Q: An arginine on a loop of the target, a cysteine methyltransferase from a Rhodospirillaceae bacterium, lies between two aspartates of an antibody Fv. These are the starting sequences.

Target: MAASEATAEKTPSRALEARIHQVTRQIPVGQVATYGQIALVAGSNTARRVGRAMAMLPMGSDVPWHRVINSQGKIAIRRDGGPNPEQTRRLRDEGVRLDRQGRVDLQAVAWPGPSLQWLEANGYDIEDLILRSQRKGRKGAWVNWKL

Antibody: VH: QVQLVQSGAEVKKPGSSVKVSCKASGYTFTSSQIHWVRQAPGQGLEWIGYINPANGYTEYNQKFKDKATITADESTNTAYMELSSLRSEDTAVYYCARMKYALAYWGQGTLVTVSS VL: DIQMTQSPSTLSASVGDRVTITCSASSSVGFIHWYQQKPGKAPKLLIYTDTTLKSGVPARFSGSGSGTEFTLTISSLQPDDFATYYCHQDGFRSDTFGQGTKVEVK

Predicted starting complex, target first:
Amino acid sequence: MAASEATAEKTPSRALEARIHQVTRQIPVGQVATYGQIALVAGSNTARRVGRAMAMLPMGSDVPWHRVINSQGKIAIRRDGGPNPEQTRRLRDEGVRLDRQGRVDLQAVAWPGPSLQWLEANGYDIEDLILRSQRKGRKGAWVNWKL
Amino acid sequence: QVQLVQSGAEVKKPGSSVKVSCKASGYTFTSSQIHWVRQAPGQGLEWIGYINPANGYTEYNQKFKDKATITADESTNTAYMELSSLRSEDTAVYYCARMKYALAYWGQGTLVTVSS
Amino acid sequence: DIQMTQSPSTLSASVGDRVTITCSASSSVGFIHWYQQKPGKAPKLLIYTDTTLKSGVPARFSGSGSGTEFTLTISSLQPDDFATYYCHQDGFRSDTFGQGTKVEVK
């Protein structure tokens, strides 16, 4: 999990937060996405804003925050260095396999991103997303929209 | 209510192939891996491999990489395992199983008998 | 390639006995699950993720262990418990079963 940076990182706006939640809800049961992938689709400049939005979810939220992991394929880590037990439990209940360090095999379970139909229906600029996805290189290129 | 129903027993000649089906019901098919496990007569369980029906990803036990091919058809909620170049040593009961938190739901097994 | 060795291969026991079955890994492993199998039937999950008892499984069954050594314990054997038991290593990209332990009437 990202270290606490006490500097100028801002809480996402209500509009950005809503988009982050909207995109996150599209991750199917049994699949995972990275913070950077959600940030890319939702239009966040940083993956940290996605992490903040997940941390700010109210008790009992139906947003599947447990399906969001870091770019190294690891779930949230507790202070003692062990994997977050609630996230572990939820992912396992969905058939997502983890190692003892909280790592998933991204090749096996990575979500390719929302469908083009869904993006269009919800007002996303598909060409802009494709261009931004292609320019991200390896770390930012987790969404595949090849037709 | 989760149910995995496998195709019936098969008798095959050496050198032929067989395709075993595993039809899933009672849950969202793409939400879980389907694993294949075999058990030769009087022997233990051997893991063959799995498929994630959501994206088609497969992993195989190295012993079976050139023997087994695992596929899934989301439109029929059915997983398949094809065994090629059958030999008498391939005589076994073949199980499919749904991975939830472990292999909690098993099919009834399919006996494949390979005899000359 | 992780090998799982169960010990013992066969165990003769009486109703009421405490039974201990050990599963040893050749190297560091993923999570361990335990299954019971009776002749002609599919395996039945007993314990998953090293220690978690599956719903509906009697409390006399327990799992323990860490590292490369894992144990299934039956605190007081019942007639329904004569069966073959398997450990299962749930690895990142591979799975391995132990060779099995048959628990039979003494």

How is that arginine held?

A: It is Arg97, and it forms salt bridges with L:Asp90 and L:Asp95. H: and L: mark the antibody's heavy and light chains, each numbered sequentially, and unprefixed residues are the target's. All structures and binding outcomes here are computed, not measured. Each mutant is compared with the parent sequence, the best design so far.

Q: Is the L:Arg93→Tyr mutant better, worse or the same?

A: Worse, by prediction. Tyrosine still lies against Asp105 but cannot keep arginine's salt bridge to it. The L:Asp90 bridge to Arg97 also goes, and new hydrogen bonds to Arg92 apparently fail to compensate.

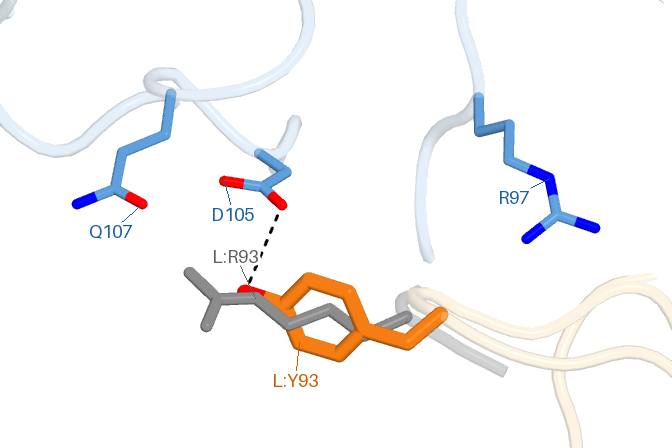
L:Arg93→Tyr near Arg97 and Asp105, with the old side chain gray, the new one orange and target residues blue. Each close-up shows one of several predicted models, with close polar atoms joined by dashes; the text follows the consensus of the predictions, so the two can differ.

Q: Is L:Gly30→Trp a favourable substitution?

A: No, it is predicted to be strongly unfavourable. The backbone hydrogen bond to Arg100 survives and the ring meets Asp99, while L:Arg93 stops packing on Asp105. That hardly explains so large a drop; the loop may need glycine's small size or flexibility.

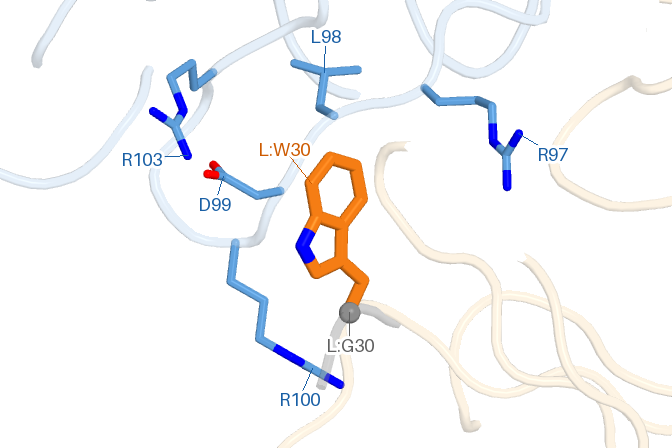
L:Gly30→Trp beside Asp99 and Arg100.

Q: Is L:Gly30→Asp an improvement?

A: No, it is a big step backward in the modelling. Glycine bonds to Arg100 through its backbone, but this mutant has no reliable pose to inspect. Two very different replacements faring badly suggests that glycine itself matters.

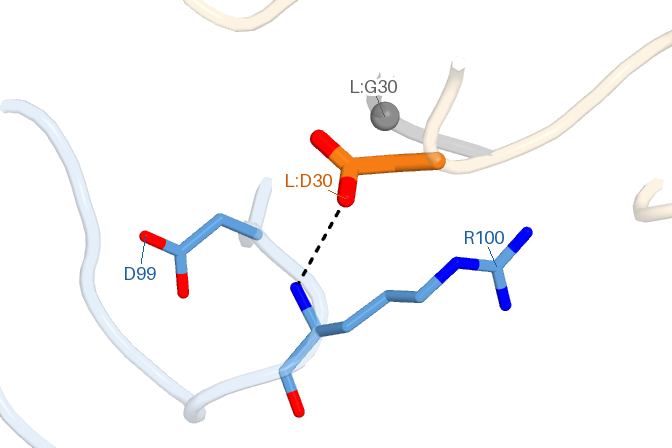
L:Gly30→Asp with Asp99 and Arg100.

Q: Does H:Ala54→His compromise binding?

A: No, predicted binding is intact. Histidine keeps alanine's contact with Gln31 and adds a hydrogen bond to it, while H:Lys100 loses one to the Asp93 backbone, perhaps an even trade. The parent sequence stays.

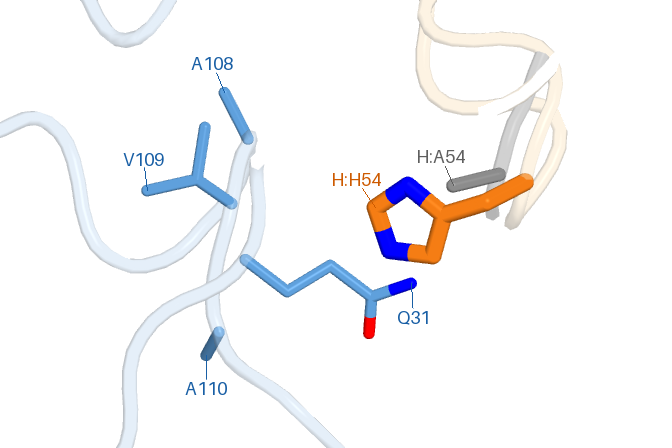
H:Ala54→His near Gln31 and Ala108.

Q: Do H:Ser31→Leu and L:Asp90→Trp together hold the target more firmly?

A: No, far less firmly, the model predicts. Originally the serine touches Val29 and the aspartate pairs with Arg97; the mutant cannot be placed with confidence. Swapping that charge for a bulky ring is a plausible cause, but neither substitution is tested alone.

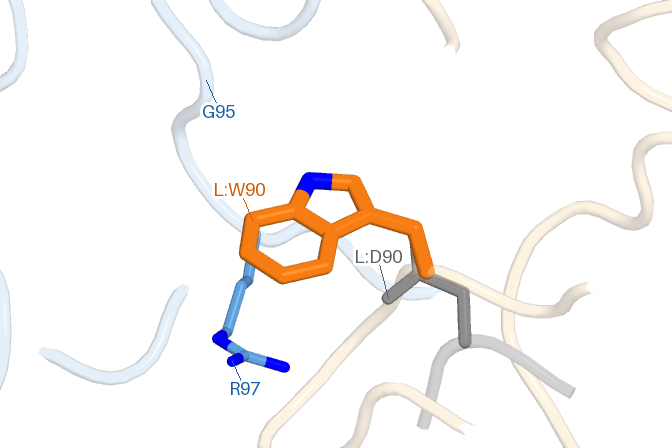
L:Asp90→Trp with Gly95 and Arg97.

Q: Rate H:Ser31→Glu with H:Tyr57→Gly: helps, hurts or neutral?

A: The pair hurts predicted binding badly. Glutamate still touches Val29, but glycine offers nothing in place of the ring that rests on Gln107 and Ala108. That loss is the likelier cause, though the effects are not separated.

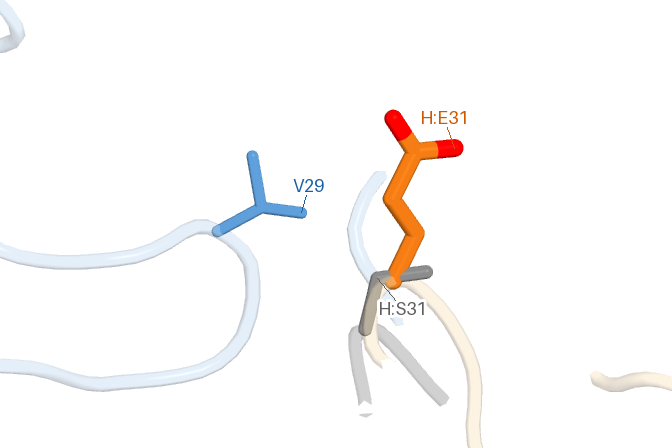
H:Ser31→Glu beside Val29.

Q: Is H:Thr30→Ile with L:Gly30→Asp better, worse or the same?

A: Far worse, as computed, with no trustworthy pose. In the parent sequence the threonine only grazes Val29, while the glycine bonds to Arg100. The aspartate does similar damage alone, so isoleucine evidently brings no rescue.

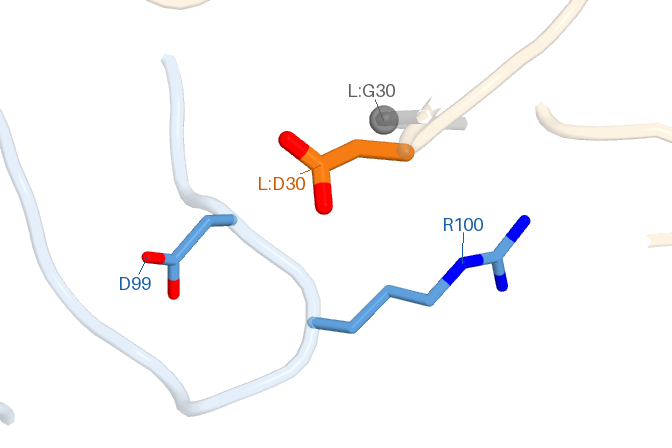
L:Gly30→Asp, from the double mutant, with Asp99 and Arg100.

Q: Is H:Ser31→Val favourable?

A: It is predicted to be neutral and is not kept. Valine touches Val29 as serine does, so that contact seems not to need a hydroxyl. Elsewhere L:Thr49 reaches Arg92, and H:Lys100 loses its bond to Asp93.

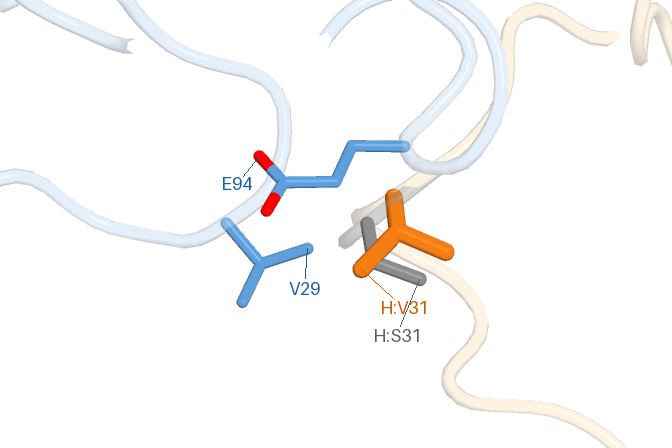
H:Ser31→Val near Val29 and Glu94.

Q: Is L:Phe92→Leu an improvement?

A: Yes, a predicted improvement, and it becomes the parent sequence. Phenylalanine lies on Asp99, Val104 and Asp105. Leucine leaves Asp105, adds Leu98 and Arg103, and bonds to Arg97 through its backbone. L:Asp90 switches its salt bridge from Arg97 to Arg92, which also gains hydrogen bonds from L:His33 and H:Tyr101. The smaller, branched side chain probably lets the loops settle more snugly.

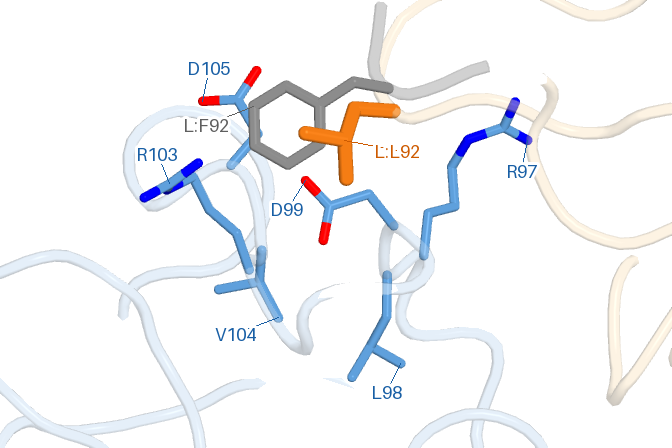
L:Phe92→Leu among Arg97, Leu98, Asp99, Arg103 and Val104.

Q: Does H:Ser31→Thr with L:Arg93→Pro compromise binding?

A: No, computed binding is about level, and neither is kept. Threonine maintains the Val29 contact. Proline gives up the Asp105 salt bridge and just brushes Arg97, while L:Leu92 shifts from Leu98 and Asp99 onto Arg97, and L:Phe70 reaches Arg100. The bridge looks dispensable in this setting.

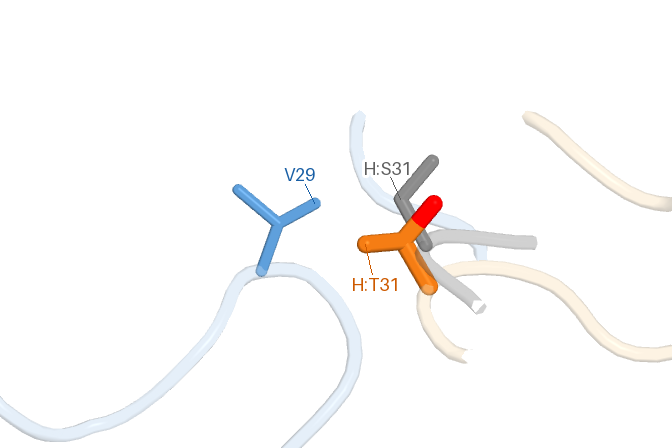
H:Ser31→Thr next to Val29.

Q: Does L:Phe31→Glu hold the target more firmly?

A: No, far less firmly by prediction, and no dependable pose emerges. Phenylalanine packs against Arg92 and Arg100. Glutamate complements their charge, but presumably cannot replace the broad, flat surface that a ring offers arginines.

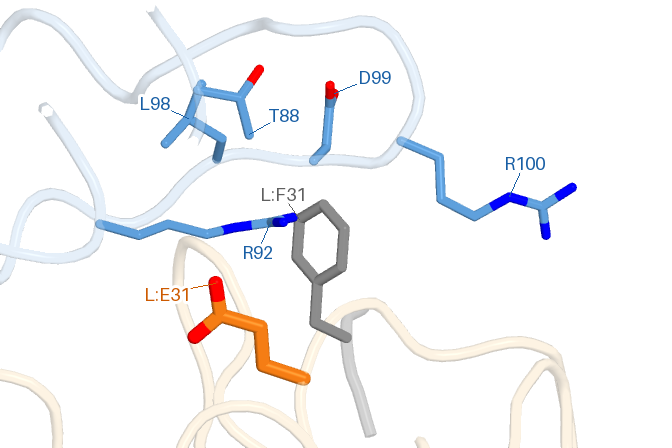
L:Phe31→Glu with Arg92, Asp99 and Arg100.

Q: Rate H:Tyr101→Ala with L:Arg93→Tyr: helps, hurts or neutral?

A: The pair helps in the predictions, and both enter the parent sequence. Alanine preserves the backbone hydrogen bonds to Arg92 and packs against it, whereas the old ring lies on Asp93. L:Tyr93 replaces the Asp105 salt bridge with packing. That substitution is harmful alone in the starting design, so its value may depend on L:Leu92 or H:Ala101, or alanine may outweigh its cost. Neither can take sole credit.

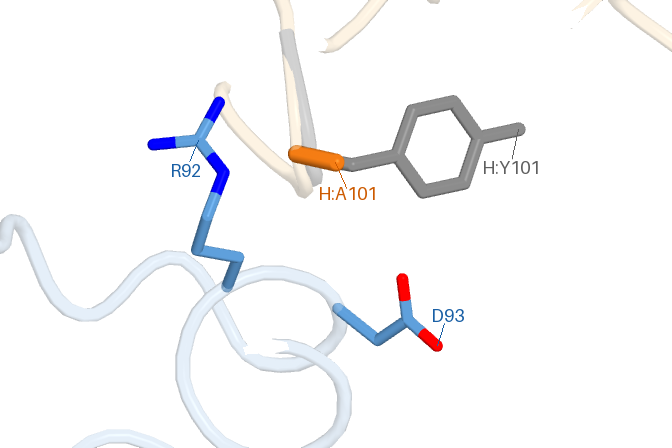
H:Tyr101→Ala beside Arg92 and Asp93.

Q: Is H:Ser31→Thr alone better, worse or the same?

A: About the same, as modelled, so serine stays. Threonine's extra methyl group leaves the Val29 contact as it is, consistent with the indifference to valine here.

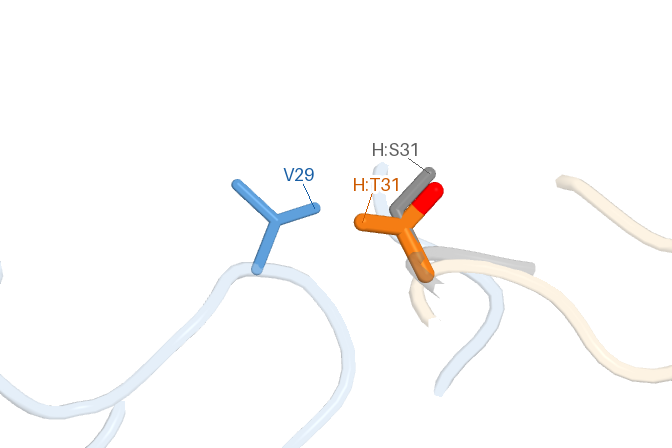
H:Ser31→Thr, as a single substitution, beside Val29.

Q: Is H:Met99→Leu favourable?

A: Yes, it is predicted to be favourable and is kept. Methionine only skims Gly95 and Arg97, whereas leucine packs against both, although H:Gln33 and H:Tyr50 lose touch with Arg97. The branched shape probably fills this space better.

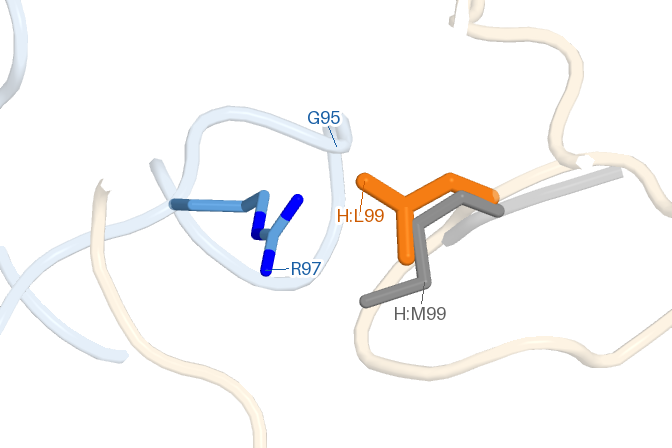
H:Met99→Leu against Gly95 and Arg97.

Q: Which design is best overall?

A: The one carrying H:Leu99, H:Ala101, L:Leu92 and L:Tyr93. It is predicted to bind far better than the start, with a confidently modelled interface.

Final sequence: VH: QVQLVQSGAEVKKPGSSVKVSCKASGYTFTSSQIHWVRQAPGQGLEWIGYINPANGYTEYNQKFKDKATITADESTNTAYMELSSLRSEDTAVYYCARLKAALAYWGQGTLVTVSS VL: DIQMTQSPSTLSASVGDRVTITCSASSSVGFIHWYQQKPGKAPKLLIYTDTTLKSGVPARFSGSGSGTEFTLTISSLQPDDFATYYCHQDGLYSDTFGQGTKVEVK

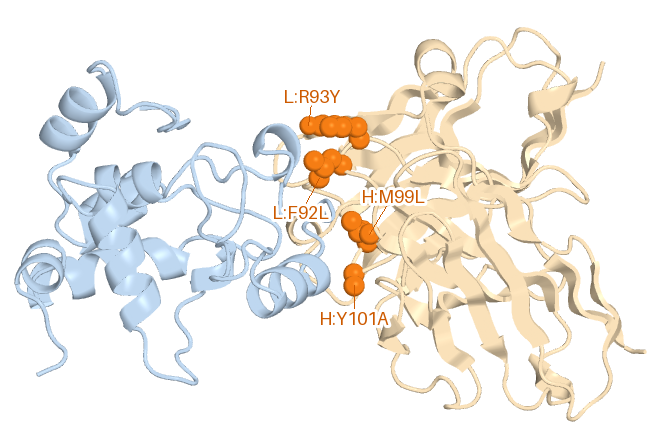
The final complex, target pale blue and antibody pale orange, with side chains that differ from the start as orange spheres.

Q: What does this target want from a binder?

A: The predictions favour a close fit around three arginines. Arg92 takes a salt bridge from L:Asp90 and hydrogen bonds from L:His33, L:Thr49 and the H:Ala101 backbone. Arg97 pairs with L:Asp95, and Arg100 with L:Asp50 and the backbone of L:Val29 and L:Gly30.

Around them, the models prefer an aromatic ring at L:31, glycine at L:30, and leucine at L:92 and H:99. Alanine at H:101 with tyrosine at L:93 is supported only as a pair. H:31 tolerates small side chains and H:54 accepts histidine, without gain.

They argue against bulk or charge at L:30, and against trading L:Phe31 for an acid merely because arginines are near. On weaker evidence from double mutants, they also favour keeping L:Asp90 and the ring of H:Tyr57.